Target, a SnoaL-like domain-containing protein from Burkholderia: MTPQETIDRMEIQDLLTRYCHAVDRHDWHEFERLFAANATLDYTAFGGPAGSRAEIAAYLEHVTSAMRGTQHTISTSLLIVDGDAATARTAGQAMMISAGEAGDDRVCFVGLWYRDLLVRTECGWRIQRRTQERSWMHNAPPVTAS

Starting antibody Fv, with heavy (HC) and light (LC) chains each numbered sequentially: VH: EVQLVESGGGLVQPGGSLRLSCAASGFTFSALYESWVRQAPGKGLEWVSVILWNGKIYYADSVKGRFTISRHNSKNTLYLQMNSLRAEDTAVYYCARSDLFQDVWGQGTTVTVSS VL: DIVMTQSPSFLSASVGDRVTITCRASQGIGHNLAWYQQKPGKAPKLLIYAADFLASGVPSRFSGSGSGTEFTLTISSLQPEDFATYYCQQNSWSSPFTFGQGTKLEIK

Structure prediction before any mutation:
């Protein structure tokens, strides 16, 4: 591993971590530092949209604004760096917190993978393409037909 | 408990107008999308229109220019204004609503377009 | 518009059989695919959402799979109450929603 590749791997891991903090703090301007301007994101694995970084940020704000809070965590990134491009497959967990009937916390747990294509730009590494992959869900409210 | 209740169906002459309503109750989360779906007698399901959470609207080609979907947020009610009605618009009309956790349908209201 | 094509249009099978219904989208829709069951005179009932999530109260003999353009609904052991018409629906947020033409399942 070259010194440059070591730096690149550290920078990419920081980028992936900053995504979790940006979503949990509703810091959507940070997406400009996380995703390329022409990035494509596919969040359909849990019934959401596919779209641009701005469209996905707006979607995430809409769904999370009714919650008491969220906590995204990541680990176990399989990262491959090849010059000015990289791929990552990163395990993620999100806790999505809402009000229960008694006013207590109801926590829905979501397990997923982020599959990312990243590119080095003049301003640093950016996610060019992201796909959510479903892994598991726990304590989700049931989806019912009337 | 979550519920959708359609109303406003009935018998109408060709060229006439009708407004359908869908009252929603018991929902905890904001809608991601709300839609109208119809089924002519003996036929399959046909999607008619949808309004997304960000206000984006789509129509089936068969109803563009004649039907208008809208929402009254304070009444929690979805509407379908149907103008220039034709015999082929005869169907049971359903409303449906999806949020992050729930996909709910009403029981339908019947529209009959006949002389 | 995204065209949804179901296969087969009609199916006759015996109780206990494994039944597979397929649905093809004319362009990629990720996981934005639902399966509905409809019995005569009734409103449609959601079986599967987001391609492979089982709706509440739906028996475990039903399952969904697929992503992108190819999707499958499977009934692992057909029961008499499964006589119905089945529809796939794409609900991609970048285009009008569409239904497949339906599959009428008759129990021999």
């Amino acid at each position: 591993m070259t010194p440059q590749e070591t730096i690149d791997r550290m920078e990419i891991q920081d980028l992936l971590t900053r995504y979790c903090h940006a979503v949990d703090r509703h810091d959507w301007h940070e997406f400009e530092r996380l995703f390329a301007a022409n990035a494509t994101l596919d969040y359909t694995a849990f019934g959401g949209p596919a779209g641009s970084r701005a469209e996905i940020a707006a979607y995430l704000e809409h769904v999370t604004s009714a919650m008491r809070g969220t906590q995204h965590t990541i680990s176990t990134s399989l990262l491959i760096v090849d010059g000015d491009a990289a791929t990552a497959r990163t395990a993620g967990q999100a806790m999505m917190i809402s009000a229960g009937e008694a006013g207590d916390d109801r926590v829905c747990f979501v397990g997923l993978w982020y599959r990312d294509l990243l590119v080095r730009t003049e301003c640093g590494w950016r996610i060019q393409r992201r796909t959510q992959e479903r892994s598991w869900m726990h304590n989700a409210p049931p989806v019912t037909a009337s | 408990e979550v519920q959708l209740v359609e109303s406003g169906g009935g018998l109408v002459q060709p060229g006439g107008s009708l407004r359908l309503s869908c009252a929603a109750s018991g929902f905890t989360f904001s809608a991601l999308y709300e839609s109208w779906v119809r089924q002519a007698p003996g036929k399959g399901l046909e999607w008619v229109s949808v309004i997304l959470w960000n206000g984006k609207i789509y129509y089936a080609d068969s109803v563009k220019g004649r039907f208008t979907i809208s929402r009254h947020n304070s009444k929690n009610t979805l509407y379908l204004q149907m103008n220039s009605l034709r015999a082929e618009d005869t169907a049971v009309y359903y409303c449906a609503r999806s949020d992050l956790f729930q996909d709910v349908w009403g029981q339908g209201t019947t529209v009959t377009v006949s002389s | 518009d995204i065209v949804m094509t179901q296969s087969p249009s009609f199916l006759s099978a015996s109780v206990g059989d494994r039944v597979t219904i397929t649905c093809r989208a004319s362009q990629g829709i990720g996981h934005n695919l639902a399966w509905y069951q409809q019995k005569p005179g009734k409103a449609p009932k959601l079986l599967i959402y987001a391609a492979d999530f089982l709706a509440s109260g739906v028996p475990s003999r039903f399952s969904g799979s697929g992503s992108g353009t190819e999707f499958t609904l499977t009934i692992s052991s057909l029961q008499p109450e499964d006589f119905a018409t089945y529809y796939c629906q794409q609900n991609s947020w970048s285009s009008p929603f569409t239904f497949g033409q339906g599959t009428k399942l008759e129990i021999k």

None of these antibodies was made or assayed; all structures and binding effects are computed predictions.

## Candidate 1

The mutations were HC Ser30 to Gly, Ala31 to Pro and Leu100 to Asp. HC Ser30 had grazed target His62, HC Ala31 had hydrogen-bonded to it through the backbone, and HC Leu100 had brushed target Tyr59, Met67 and Met96. The set was expected to reduce affinity sharply. No reliable pose emerged. Proline may have disturbed the backbone bond, and aspartate probably suited its hydrophobic surroundings poorly.

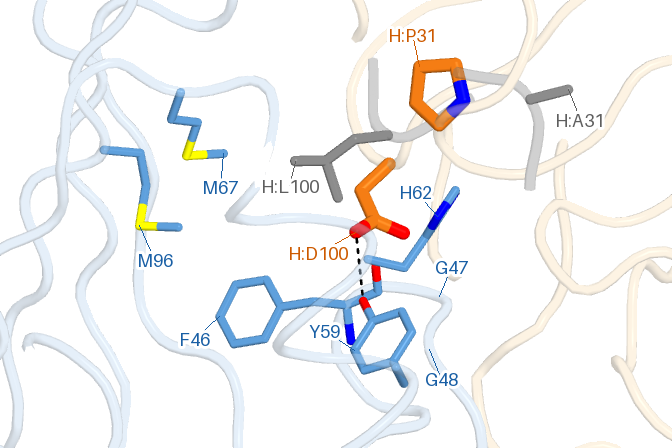
HC Leu100 to Asp and Ala31 to Pro (old side chains gray, new orange) near target Tyr59, His62 and Met96 (blue). Only one of the repeated predictions is pictured each time, with dashes for its possible hydrogen bonds; the description keeps to bonds found in a majority of the models.

## Candidate 2

HC Phe29, against target Ser98, became Tyr; HC Phe101, against target Ala140 and Pro141, became Leu; and LC Gly30, near target Asp42 and Thr44, became Asp. Predicted affinity was greatly reduced, and the antibody could not be placed confidently. Repulsion between the new aspartate and target Asp42 was one possible cause.

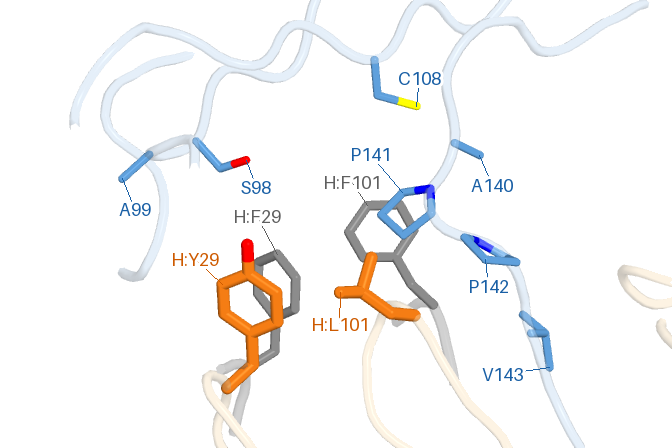
HC Phe101 to Leu and Phe29 to Tyr, overlaid on the parent's pose, near target Ser98, Ala140 and Pro141.

## Candidate 3

HC Ser30 to Tyr and Phe101 to Leu accompanied LC Ala55 to Gly. The serine had skimmed target His62, the phenylalanine had rested on target Ala140 and Pro141, and the alanine had no consistent partner. This combination was expected to reduce affinity. HC Tyr30 met target His62 and Ala66, and HC Leu101 met target Met137 and Pro141. Losing the ring at HC 101 may have outweighed the added packing.

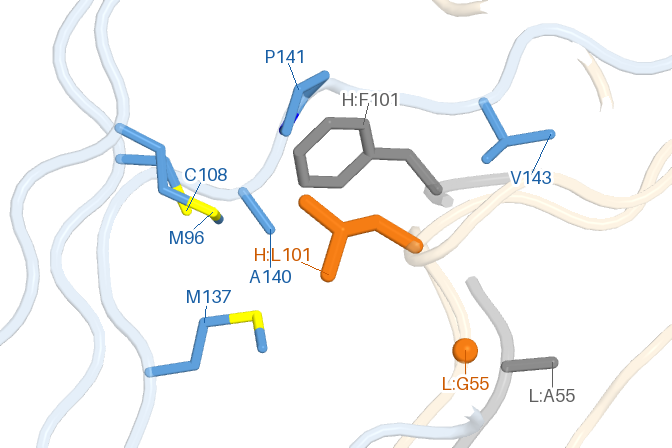
HC Phe101 to Leu and LC Ala55 to Gly, with target Met137, Pro141 and Val143.

## Candidate 4

HC Val104, just reaching target Thr144, became Asp. LC His31, which lay against target Thr44 and Ala45 with a backbone hydrogen bond to the former, became Gln. A large reduction in affinity was predicted. Without a dependable pose, the cause stayed unclear.

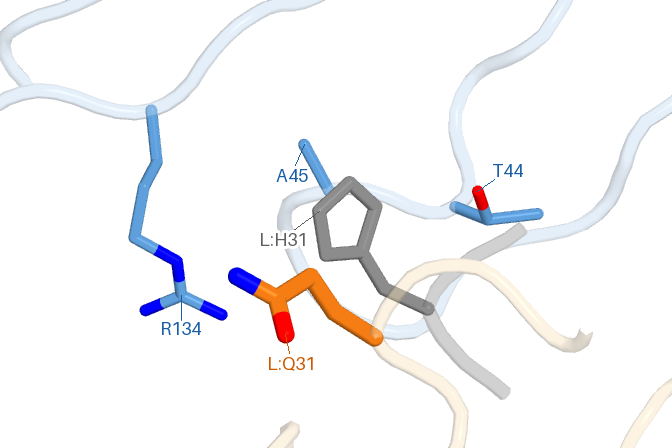
LC His31 to Gln beside target Thr44, Ala45 and Arg134.

## Candidate 5

This candidate combined HC Ser30 to Pro with LC Gly30 to Leu and His31 to Lys. The serine had grazed target His62, the glycine had grazed target Asp42 and Thr44, and the histidine had engaged target Thr44 and Ala45. The mutations were expected to enhance affinity, and the candidate became the parent.

LC Leu30 now packed against target Asp42 and Thr44, plausibly filling space that glycine left empty. LC Lys31 kept the histidine's packing, although the backbone bond was absent here. HC Pro30 still only grazed target His62, and HC Phe101 lost target Ala140.

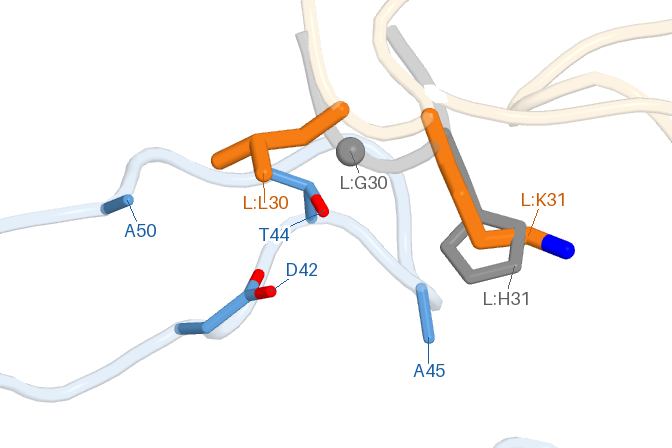
LC His31 to Lys and Gly30 to Leu beside target Asp42, Thr44 and Ala45.

## Candidate 6

HC Phe29, lacking a steady contact in this parent, became Leu; HC Gln102, hydrogen-bonded to the target Pro142 backbone, became Pro; and LC Tyr49, brushing target Met137, became Phe. Expected affinity dropped steeply, with no trustworthy pose. Proline cannot donate a hydrogen bond and restricts loop shape, either of which could have contributed.

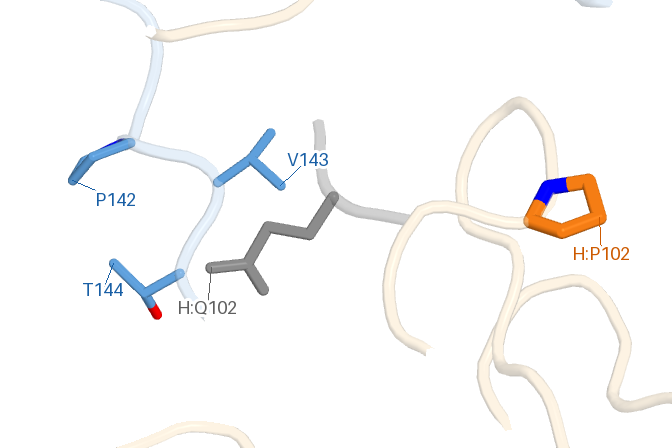
HC Gln102 to Pro, overlaid on the parent's pose, near target Pro142 and Val143.

## Candidate 7

LC Phe53, resting on target Arg134 and Met137, became Tyr, and LC Ser56, against target Pro142, became Arg. The pair was expected to reduce affinity substantially. Both positions kept their partners, and the tyrosine added a hydrogen bond to the target Met137 backbone, so the contacts did not explain the loss.

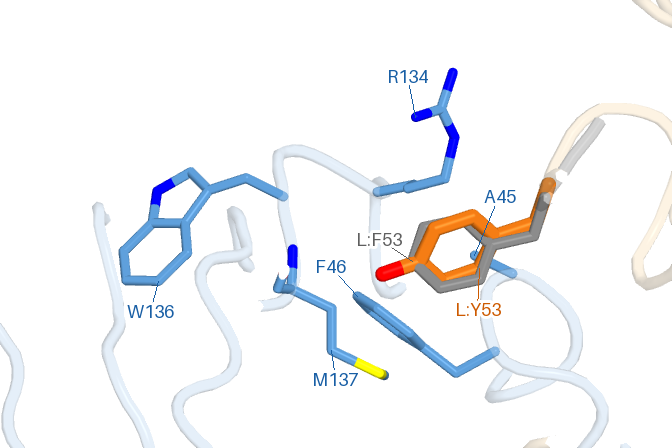
LC Phe53 to Tyr beside target Arg134 and Met137.

## Candidate 8

HC Phe101, touching target Met96, Cys108 and Pro141, became Trp. LC Lys31, on target Thr44 and Ala45, became Leu, and LC Phe53, on target Arg134 and Met137, became Tyr. The prediction was for much reduced affinity. The tryptophan added target Met137 and Ala140, but LC Leu31 disengaged and LC Tyr53 retained only target Arg134. The LC losses may have dominated.

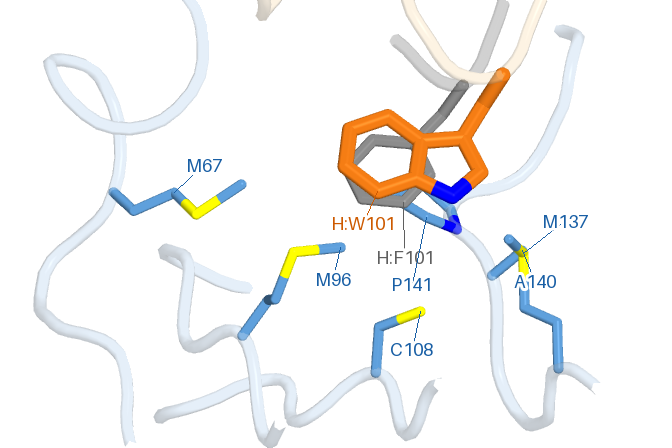
HC Phe101 to Trp among target Met96, Cys108, Met137 and Pro141.

## Candidate 9

HC Thr28 to Asp and Phe29 to Trp altered residues without steady contacts, while LC Phe53 to Thr altered one lying on target Arg134 and Met137. Together they were expected to reduce affinity severely. No credible pose was found; threonine was perhaps too short to cover those long target side chains.

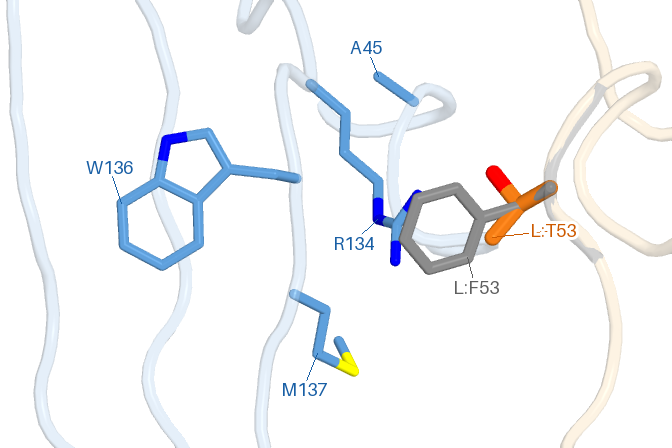
LC Phe53 to Thr, overlaid on the parent's pose, near target Arg134 and Met137.

## Candidate 10

HC Pro30, lightly touching target His62, became Thr, and HC Trp53, against the target helix at Ala58, Tyr59 and His62, became Phe. Enhanced affinity was predicted, making this the new parent.

HC Thr30 hydrogen-bonded to target His62, HC Phe53 kept the same helix contacts, and HC Leu100 settled against target Met96. Threonine's hydroxyl probably offered the histidine a polar partner that proline could not, while the smaller ring appeared sufficient for the helix. Neither mutation was tried alone.

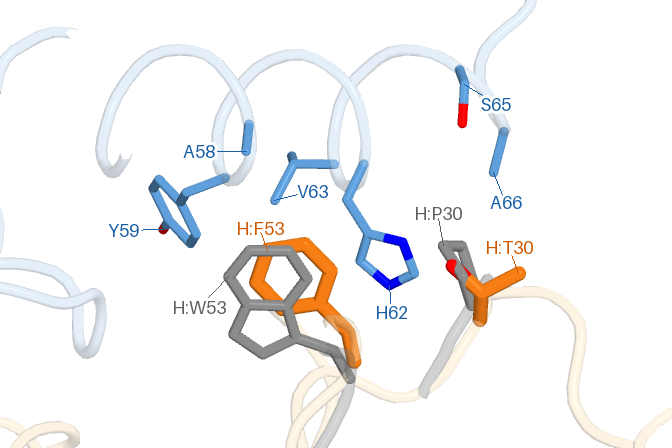
HC Trp53 to Phe and Pro30 to Thr along target Ala58, Tyr59 and His62.

## Candidate 11

The mutations were HC Phe29 to Tyr, Ser98 to Arg and Leu100 to Ile. In this parent the phenylalanine touched target Ser98 and Pro141, the leucine touched target Val63 and Met96, and HC Ser98 had no stable partner. The trio was expected to enhance affinity and was carried into the next parent.

HC Tyr29 kept its packing and added a hydrogen bond to target Ser98. HC Ile100 retained only target Val63, and HC Arg98 made no steady contact. Elsewhere, HC Thr30 gained packing with target His62 and a bond to its backbone, while HC Asp103 paired backbones with target Val143. The added hydrogen bonds plausibly helped, though no single mutation could be credited.

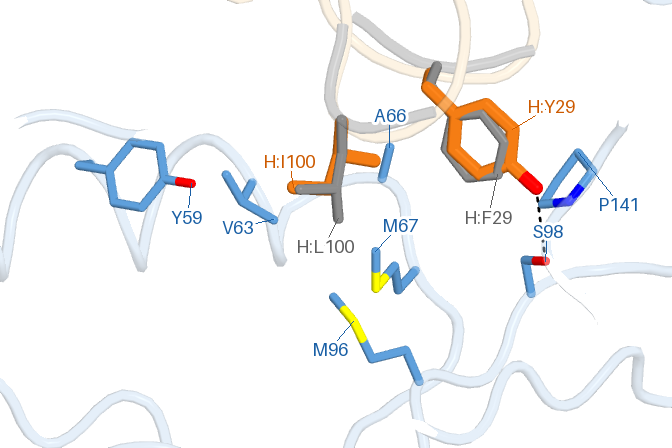
HC Phe29 to Tyr and Leu100 to Ile with target Val63, Met96, Ser98 and Pro141.

## Candidate 12

HC Tyr29, on target Ser98 and Pro141, became Asn; HC Leu32, on target Tyr59, became Ser; and LC Tyr49, skimming target Phe46, Gly47 and Met137, became Gln. Modelled affinity was strongly reduced.

The pose shifted, leaving HC Asn29 and LC Gln49 with only glancing contacts. HC Ser32 hydrogen-bonded to target Gly47 and Tyr59, and the HC N-terminus gained bonds to target Pro142 and Thr144, but HC Gln102 and Asp103 lost their hydrogen bonds. The new polar contacts apparently could not replace the parent's packing and bonds.

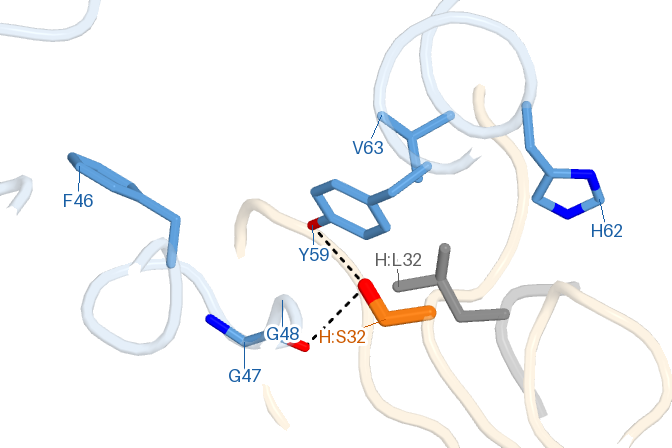
HC Leu32 to Ser near target Gly47 and Tyr59.

## Candidate 13

HC Tyr29 to Leu and Gln102 to Met accompanied LC Ser56 to Val. The tyrosine had held target Ser98 and Pro141; the others had packed and hydrogen-bonded along target Pro142 and Val143. These mutations were expected to reduce affinity greatly. HC Leu29 only brushed target Ala66, HC Met102 kept just its packing with target Val143, and LC Val56 lost contact. Bonds from HC Asp103 and LC Asn32 also vanished, suggesting that the nonpolar replacements loosened the wider interface.

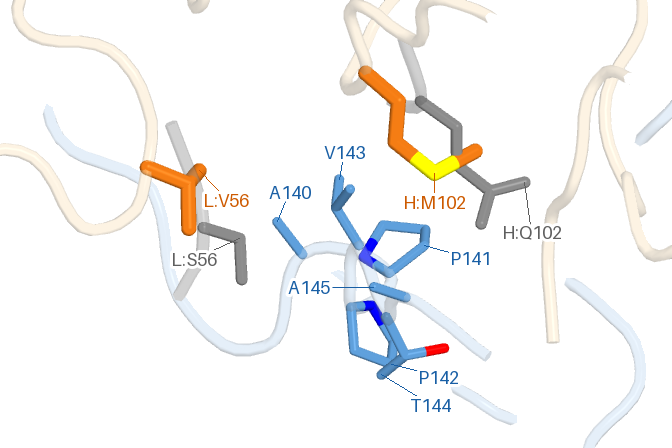
HC Gln102 to Met and LC Ser56 to Val along target Pro142 and Val143.

## Candidate 14

HC Thr30, bonded to target His62, became Asp; HC Leu32, against target Tyr59, became Arg; and HC Asp103, backbone-paired with target Val143, became Tyr. Predicted affinity fell far below the parent's, and placement was uncertain. A long, charged arginine may have fitted poorly where leucine met the target's ring.

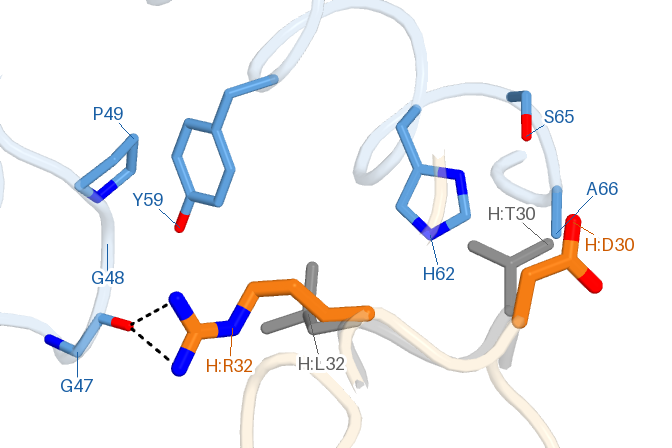
HC Leu32 to Arg and Thr30 to Asp near target Tyr59 and His62.

## Candidate 15

HC Tyr29, on target Ser98 and Pro141, became Ala; HC Gln102, on target Pro142 and Val143, became Ile; and LC Ala50, against target Ala45 and Phe46, became Ile. The set was expected to reduce affinity heavily. No convincing pose resulted, possibly because hydrogen-bonding side chains were removed and LC Ile50 crowded the target loop.

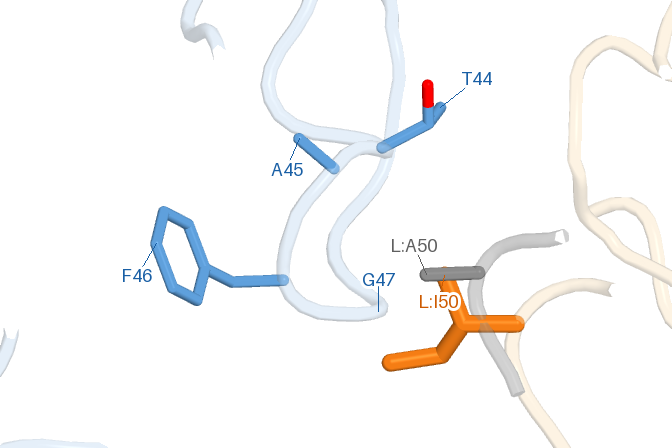
LC Ala50 to Ile beside target Ala45 and Phe46.

## Candidate 16

LC Leu30, against target Asp42 and Thr44, became Thr, and LC Trp93, spanning target Gly48, Pro49 and Tyr59, became Val. A major reduction in affinity was expected. LC Thr30 merely grazed target Thr44, and LC Val93 reached only target Pro49. HC Thr30 and LC Lys31 each also lost a hydrogen bond. The smaller side chains probably left this surface underpacked.

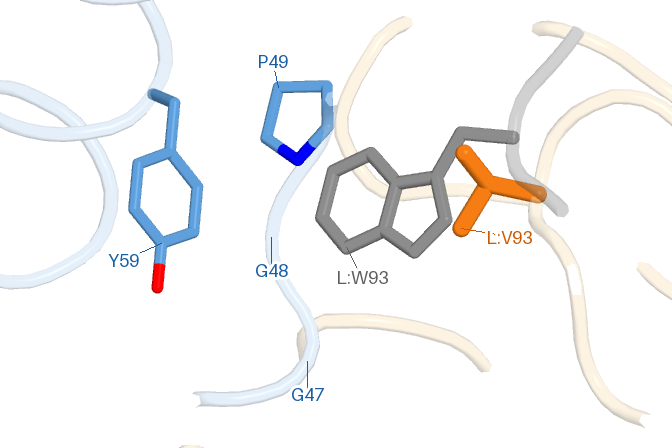
LC Trp93 to Val near target Gly48, Pro49 and Tyr59.

## Final design

Candidate 11 was the best overall and was expected to enhance affinity greatly over the start. It carried HC Tyr29, Thr30, Phe53, Arg98 and Ile100, with LC Leu30 and Lys31.

Its sequence: VH: EVQLVESGGGLVQPGGSLRLSCAASGFTYTALYESWVRQAPGKGLEWVSVILFNGKIYYADSVKGRFTISRHNSKNTLYLQMNSLRAEDTAVYYCARRDIFQDVWGQGTTVTVSS VL: DIVMTQSPSFLSASVGDRVTITCRASQGILKNLAWYQQKPGKAPKLLIYAADFLASGVPSRFSGSGSGTEFTLTISSLQPEDFATYYCQQNSWSSPFTFGQGTKLEIK

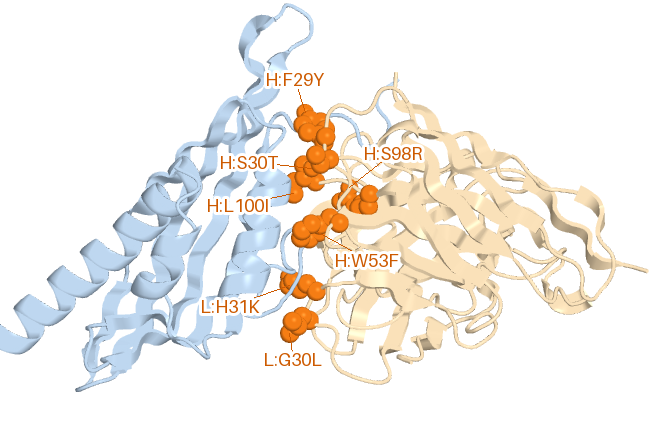
The final complex, with the target pale blue, the antibody pale orange and mutated side chains as orange spheres.

## What the predictions favored

These preferences were inferred from grouped mutations. Along the target helix from Ala58 to Val63, the predictions favored hydrophobic HC Leu32, Phe53 and Ile100, with a small hydroxyl side chain at HC 30 for target His62. From target Asp42 to Pro49, they favored leucine at LC 30, lysine at LC 31, hydrogen-bonding LC Asn32, small LC Ala50 and the broad ring of LC Trp93.

Phenylalanine was preferred at HC 101 and LC 53, around target Met137, and tyrosine at HC 29, for target Ser98 and Pro141. The target backbone at Pro142 and Val143 was held by the HC Gln102 amide and the backbones of HC Asp103 and LC Ser56.

The predictions disfavored combinations that replaced these aromatic rings with smaller nonaromatic side chains, made HC 102 nonpolar, or put charge at HC 32, HC 100 or LC 30. Extra contacts alone did not ensure higher predicted affinity.